Engineer: The target is a barstar family protein from Streptomyces, and the site mixes acidic side chains with exposed nonpolar ones. How does a binder compete with water for such a surface?

Target: MAHKFVIVSHDAVPDILGSAEIQNIPALTVSTKGRVDRQAFFAAVGESLPLDPPLESSRSWDALADSLWEGLHRMRVPRLILVWTDAGSAKAEHKQDFQHALWVLRDLAEELSDARSAVGEPTELSVYVAVDAEDEPITRRLLHHP

Starting minibinder, 74 residues: QELFSLEDFEEAAARFGISLASLIRRVIRRLLRRRKRSGDEEGLSERERARLYREAVRSVLEDLAAERAARAAA

Modelled complex:
């Protein structure tokens, strides 16, 4: 019924995508091939998800969040699933980039569902970020670290 | 005055080729994100709220200008 943002293990991904297919809910995937740095995330999003407008060279997190919001909103669907299938480890040297990417996706789910900010019909976006099972707790802590 | 008028937003939207509604949505989203990340969504002084508003507006305009420049250089 409402939007959500969930850290999951890799082995949950087939069940999530299978369930979306059975329920006829559109599902989009993003693959960074285990990387969590800013360059990898921006490239993967630009290749896999709609951006309005496209980003030529900008690496502003807020600009990405804006373009992605507009791109997904233009899909005009009431429910949408987004899976980041292969996020890497929060132990890597790119912890700040990973944190910002997670914030973008979490805020996106909330913002697309908010009727006050969504001109037209809101989208209930469910976001799943797949990591190794042992990294789930540290990844959740990274979301809340200032 | 440090607040932007409706006319200011209309001119900016036209300059960057987006709708007024899109410009306003970008500002509101950035303002809400900044208030949330500050950890004090309801305890901000009027001066602090005004500062966050100005920062949100400036950051939107800077990003739009940077992307316009990047497209022109491509």
């Amino acid at each position: 019924m409402a939007h959500k943002f969930v850290i999951v293990s890799h082995d949950a991904v087939p069940d999530i995508l299978g369930s979306a297919e059975i329920q006829n809910i559109p599902a989009l995937t993003v693959s960074t091939k285990g990387r969590v740095d800013r360059q990898a995330f921006f490239a993967a999003v630009g290749e896999s998800l709609p951006l309005d407008p496209p980003l030529e060279s900008s690496r502003s997190w807020d600009a990405l969040a804006d373009s992605l919001w507009e791109g997904l909103h233009r899909m005009r669907v009431p429910r949408l699933i987004l899976v980041w299938t292969d996020a890497g480890s929060a132990k890597a040297e790119h912890k700040q980039d990973f944190q910002h990417a997670l914030w973008v996706l979490r805020d996106l789910a909330e913002e697309l569902s908010d009727a006050r900010s969504a001109v037209g019909e809101p989208t209930e976006l469910s976001v799943y970020v797949a990591v190794d099972a042992e990294d789930e707790p540290i990844t959740r802590r990274l979301l809340h670290h200032p | 005055q440090e607040l932007f008028s409706l006319e200011d937003f209309e001119e900016a939207a036209a300059r960057f080729g987006i709708s007024l509604a899109s410009l306003i949505r970008r500002v509101i989203r950035r303002l809400l994100r900044r208030r949330k990340r500050s950890g004090d969504e309801e305890g901000l002084s009027e001066r602090e709220r005004a500062r966050l508003y100005r920062e949100a507006v400036r950051s939107v305009l800077e990003d739009l200008a940077a992307e316009r420049a990047a497209r022109a250089a491509a």

Analyst: Burying a charge costs hydration that new contacts must repay. All structures and binding effects here are computed, with nothing measured in an assay.

Engineer: Each step mutates the parent, the best binder so far. What about arginine 25 to histidine, arginine 29 to isoleucine and arginine 71 to valine?

Analyst: Predicted affinity decreases. In the parent, Arg25 and Arg29 on helix 2 lie against target Trp69 and pair with Glu70, while Arg71 on helix 3 touches target Glu56. The variant has no reliable placement, so its contacts are unknown.

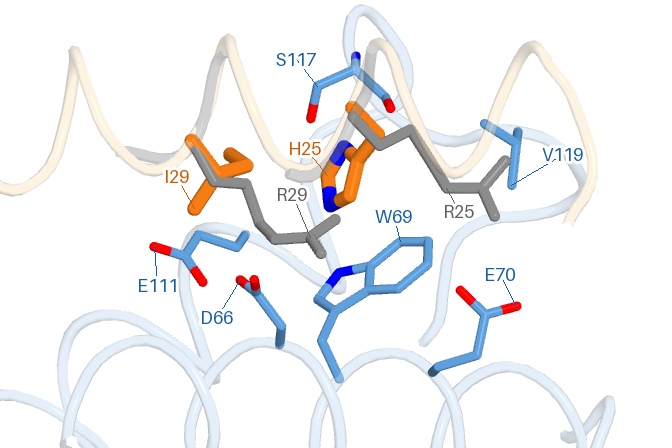
Arginine 25 to histidine and arginine 29 to isoleucine near Trp69 and Glu70, with old side chains gray, new ones orange and target residues blue. The close-ups each come from a single predicted structure, whose polar contacts are dashed; some don't hold up in repeat predictions, and the text doesn't count them.

Engineer: Arginine 34 to alanine, lysine 36 to arginine and alanine 72 to arginine?

Analyst: The set is predicted to be neutral. Position 36 keeps its salt bridge to target Asp107 and trades Glu110 for Glu111, apparently an even exchange. The other positions make no lasting contact.

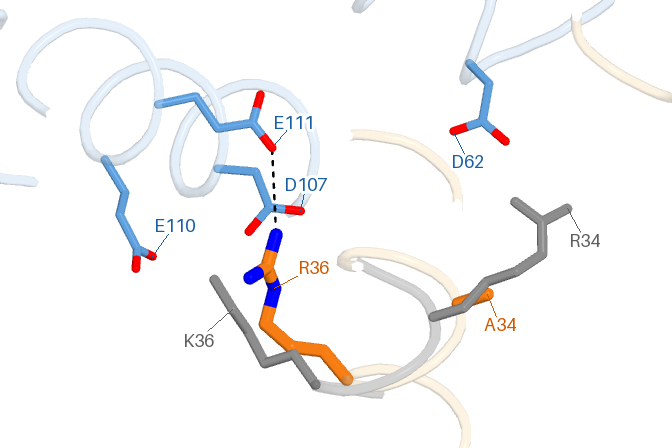
Lysine 36 to arginine and arginine 34 to alanine, with target Asp107, Glu110 and Glu111.

Engineer: Arginine 30 to methionine, arginine 37 to tryptophan and glutamate 67 to proline?

Analyst: This variant is predicted to bind more weakly, with no dependable pose. Methionine cannot replace Arg30's salt bridge to target Asp66, and proline may distort helix 3.

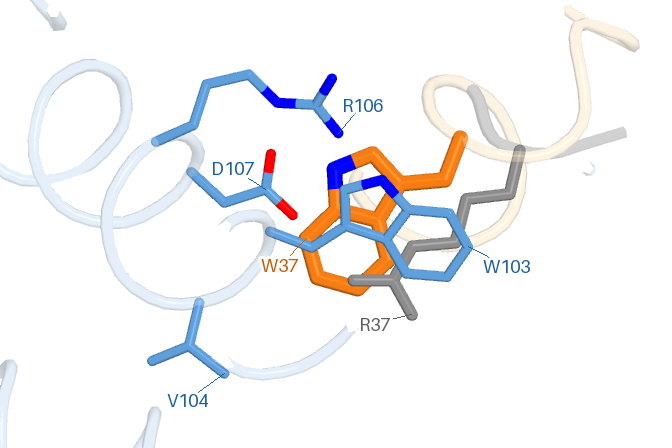
Arginine 37 to tryptophan, overlaid on the parent's pose near target Trp103 and Asp107.

Engineer: And leucine 44 to valine?

Analyst: Predicted affinity increases, and Val44 is carried forward. Neither side chain steadily touches the target from this binder loop, so contacts do not explain the gain.

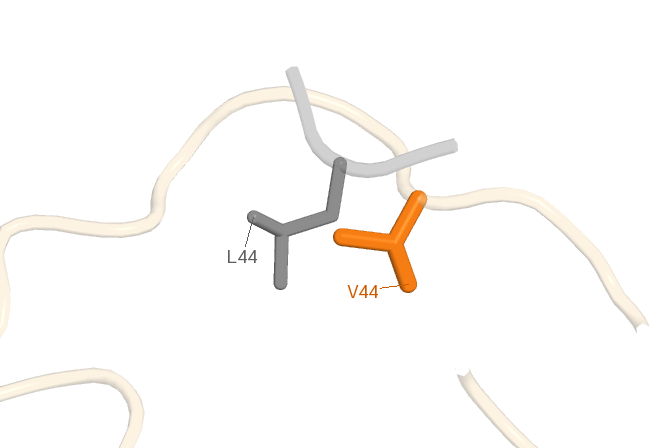
Leucine 44 to valine, with no target residue near enough to draw.

Engineer: Arginine 26 to isoleucine, arginine 49 to lysine and tyrosine 53 to phenylalanine?

Analyst: Predicted affinity hardly moves. Ile26 rests against target Asp66 as arginine does, and the helix 3 mutations lie outside the interface.

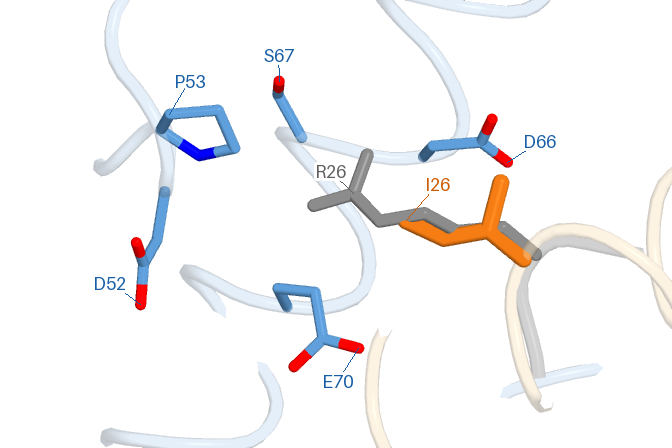
Arginine 26 to isoleucine beside target Asp66.

Engineer: Alanine 21 to glycine, arginine 26 to aspartate and arginine 37 to alanine?

Analyst: Together they are predicted to be neutral. Yet Asp26 brings negative charge near target Asp66 and Glu70, and Ala37 gives up target Trp103 and Asp107. Relieving Arg37's repulsion with target Arg106 may partly compensate.

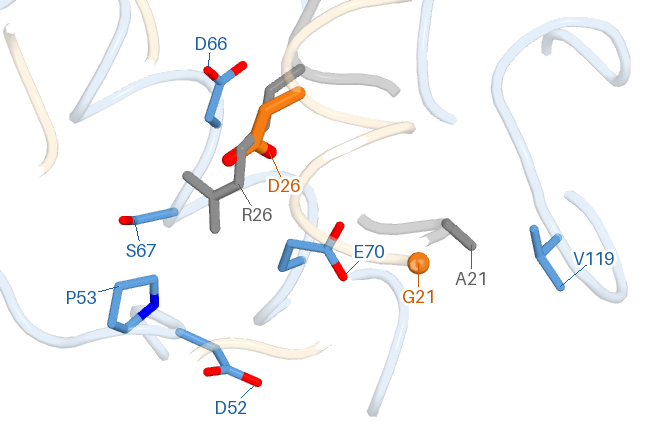
Arginine 26 to aspartate and alanine 21 to glycine, with target Asp66 and Glu70.

Engineer: Arginine 26 to tyrosine, arginine 29 to valine and aspartate 63 to asparagine?

Analyst: Binding is far less likely, by the model, and no trustworthy pose emerges. Since position 26 tolerates other replacements, I suspect the loss of Arg29's bridges to target Asp66 and Glu70, though binder Asp63's hydrogen bond to target Ser60 may also matter.

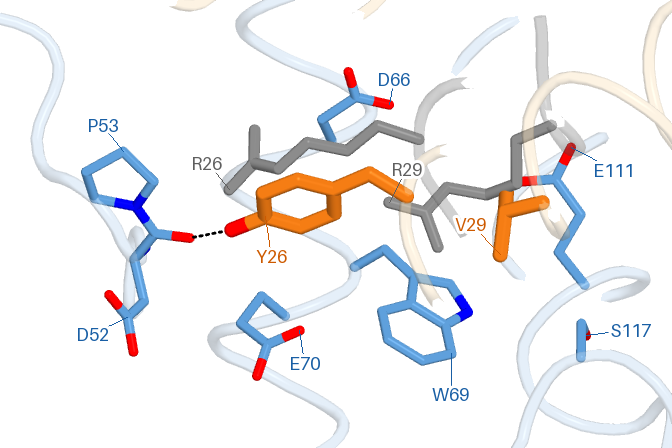
Arginine 29 to valine and arginine 26 to tyrosine near target Asp66, Trp69 and Glu70.

Engineer: What does arginine 30 to glutamate do?

Analyst: On its own, it is predicted to be strongly deleterious. Arg30 lies against target Asp62 and pairs with Asp66. The variant cannot be placed reliably, but a carboxylate there would probably repel those acids.

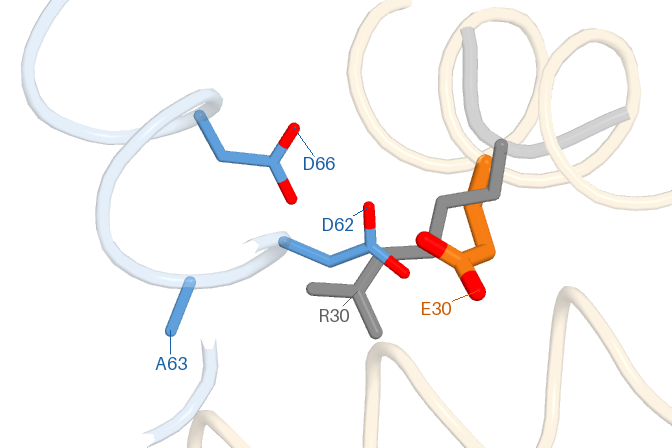
Arginine 30 to glutamate, overlaid on the parent's pose beside target Asp62 and Asp66.

Engineer: Arginine 25 to tyrosine, arginine 30 to lysine and arginine 33 to isoleucine?

Analyst: Predicted affinity decreases sharply, leaving the pose uncertain. Arg33 bridges target Asp62, Asp66 and Glu111, which isoleucine cannot do. Lys30 preserves the charge, but this combination cannot show whether that suffices.

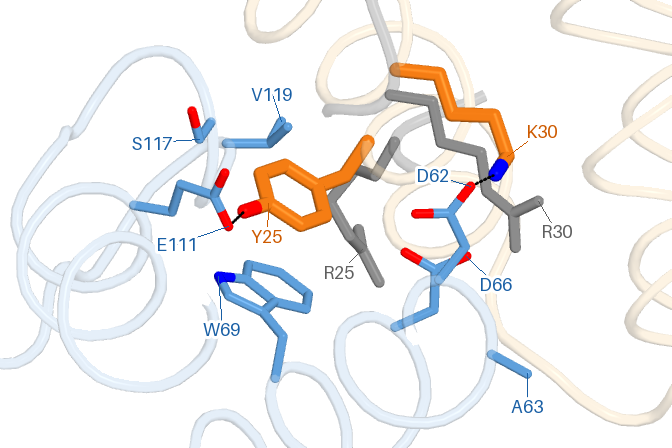
Arginine 25 to tyrosine and arginine 30 to lysine, with target Asp62, Asp66 and Trp69.

Engineer: Arginine 26 to leucine, lysine 36 to glutamate and arginine 71 to tyrosine?

Analyst: The design is predicted to bind much more weakly and finds no convincing placement. Lys36 pairs with target Asp107 and Glu110, so reversing its charge is a plausible cause.

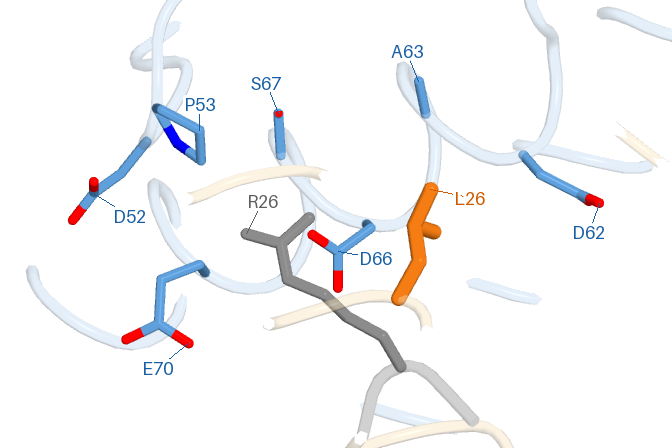
Arginine 26 to leucine near target Asp66 and Ser67.

Engineer: Arginine 25 to histidine, arginine 37 to methionine and glutamate 67 to aspartate?

Analyst: These are predicted to be deleterious. His25 leaves target Trp69 and Glu70 for Val119 and the Ser117 backbone, Met37 loses target Trp103 and Asp107, and the shorter Asp67 loses a hydrogen bond to the target's Ser58 backbone. New salt bridges elsewhere seem not to compensate.

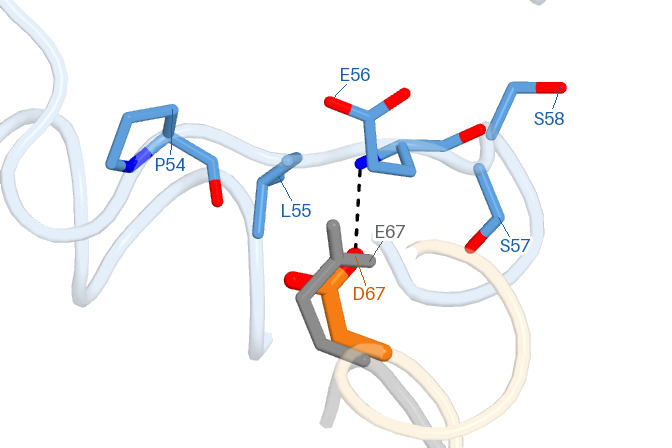
Glutamate 67 to aspartate beside target Leu55, Glu56 and Ser58.

Engineer: Serine 22 to glutamine, leucine 61 to isoleucine and glutamate 67 to isoleucine?

Analyst: This design is predicted to bind far more tightly and becomes the parent. Ile67 gives up hydrogen bonds to the target backbone and nestles against Pro53 and Leu55, a nonpolar patch that may suit hydrocarbon better than an acid. Gln22 leans on target Glu70, Ile61 makes no steady contact, and binder Arg26 and Arg30 gain salt bridges. No mutation can take sole credit.

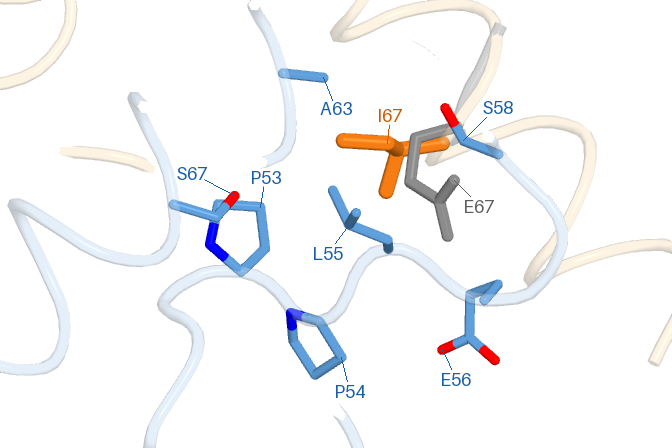
Glutamate 67 to isoleucine beside target Pro53 and Leu55.

Engineer: Arginine 29 to asparagine, arginine 30 to tyrosine and alanine 70 to lysine?

Analyst: By the model, this variant is much less likely to bind, and its pose is unresolved. Neutral replacements forfeit the arginines' bridges to target Asp62, Asp66 and Glu70, probably outweighing anything Lys70 could offer near target Glu56.

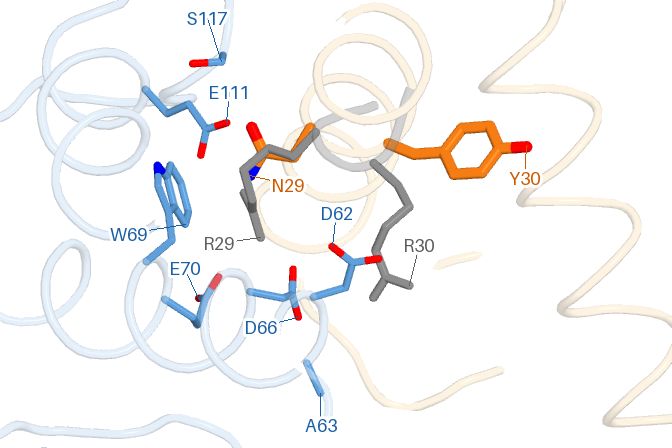
Arginine 29 to asparagine and arginine 30 to tyrosine, with target Asp62, Asp66 and Glu70.

Engineer: How about arginine 26 to methionine?

Analyst: Predicted affinity stays about level. Methionine still touches target Asp66 but loses the salt bridge, along with hydrogen bonds to target Ser67 and the Asp52 backbone. Those polar contacts seem to add little overall.

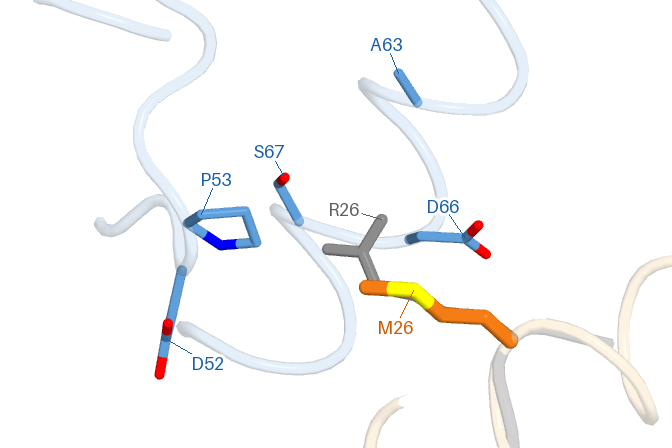
Arginine 26 to methionine near target Asp52, Asp66 and Ser67.

Engineer: Glutamate 2 to arginine, arginine 25 to glycine and isoleucine 28 to arginine?

Analyst: The combination is predicted to be beneficial, and all three enter the parent. Gly25 abandons target Trp69 and Glu70, while Arg28 makes a new salt bridge to target Asp114, despite nearby Arg116. That bridge may help, as might the extra positive charge from Arg2, which has no steady partner.

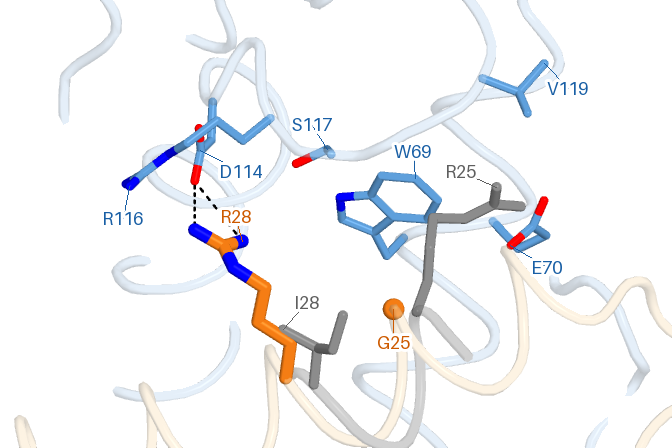
Arginine 25 to glycine and isoleucine 28 to arginine, with target Trp69, Asp114 and Arg116.

Engineer: Alanine 14 to glutamate, phenylalanine 16 to tyrosine and arginine 34 to alanine?

Analyst: Predicted affinity decreases, and the contacts give no clear reason. Positions 14 and 16 on helix 1 are off the interface, while Arg34 only grazes target Asp62, and its removal is part of an earlier neutral step.

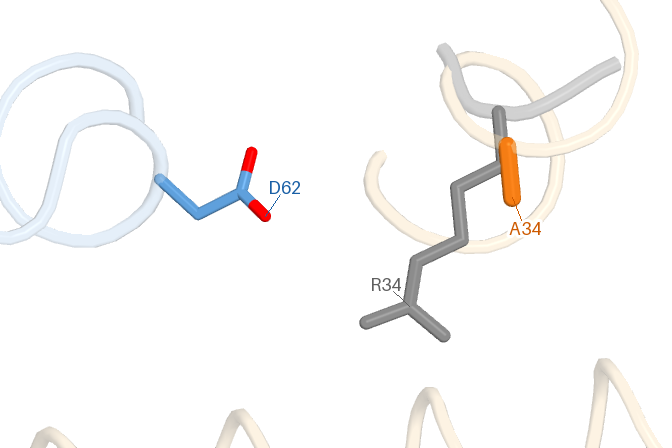
Arginine 34 to alanine near target Asp62.

Engineer: Arginine 29 to leucine, lysine 36 to isoleucine and isoleucine 67 to valine?

Analyst: The result is predicted to bind far more weakly, without a credible pose. It removes positive charge beside target Glu111, Asp107 and Glu110 and shortens the side chain against target Pro53 and Leu55. Any of these could contribute.

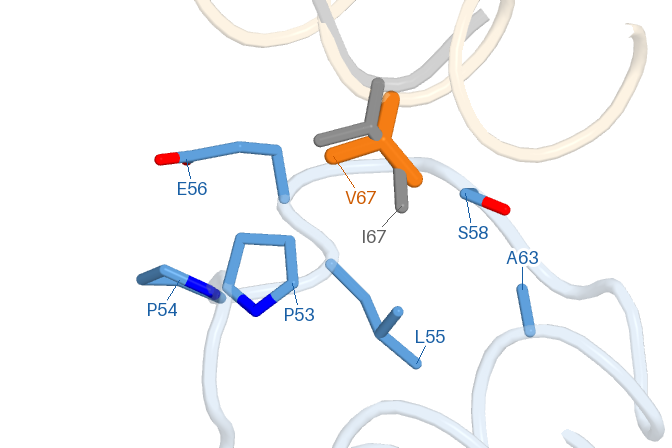
Isoleucine 67 to valine beside target Pro53 and Leu55.

Engineer: Which design is best overall?

Analyst: The one carrying Arg2, Gln22, Gly25, Arg28, Val44, Ile61 and Ile67. It has a confidently modelled interface and is predicted to bind far more tightly than the start.

Final sequence: QRLFSLEDFEEAAARFGISLAQLIGRVRRRLLRRRKRSGDEEGVSERERARLYREAVRSVIEDLAAIRAARAAA

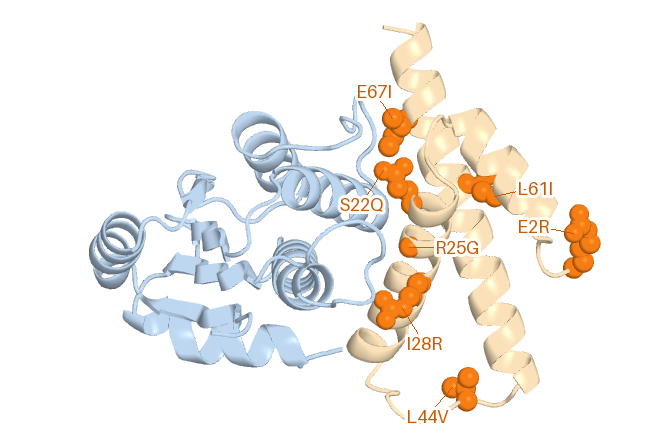
The final complex, with the target pale blue, the binder pale orange and side chains that differ from the start as orange spheres.

Engineer: So what does this target want from a binder?

Analyst: The predictions favor long, positive side chains along helix 2: Arg30 and Arg33 at target Asp62 and Asp66, Arg29 against target Trp69 and Glu111, and lysine or arginine at 36 near target Asp107. Of these, only position 30 is isolated by a single mutation. Positions 25 and 26 can give up arginine in some settings, and Arg28 may usefully extend the interface to target Asp114.

On helix 3, they favor nonpolar Ile67 against target Pro53 and Leu55, with Gln22 and Ile61 accompanying it, while binder Asp63 and Arg71 meet target Ser60 and Glu56. They argue against an acid at 30, probably at 36 too, and against combinations that strip the charge from 29, 30 or 33.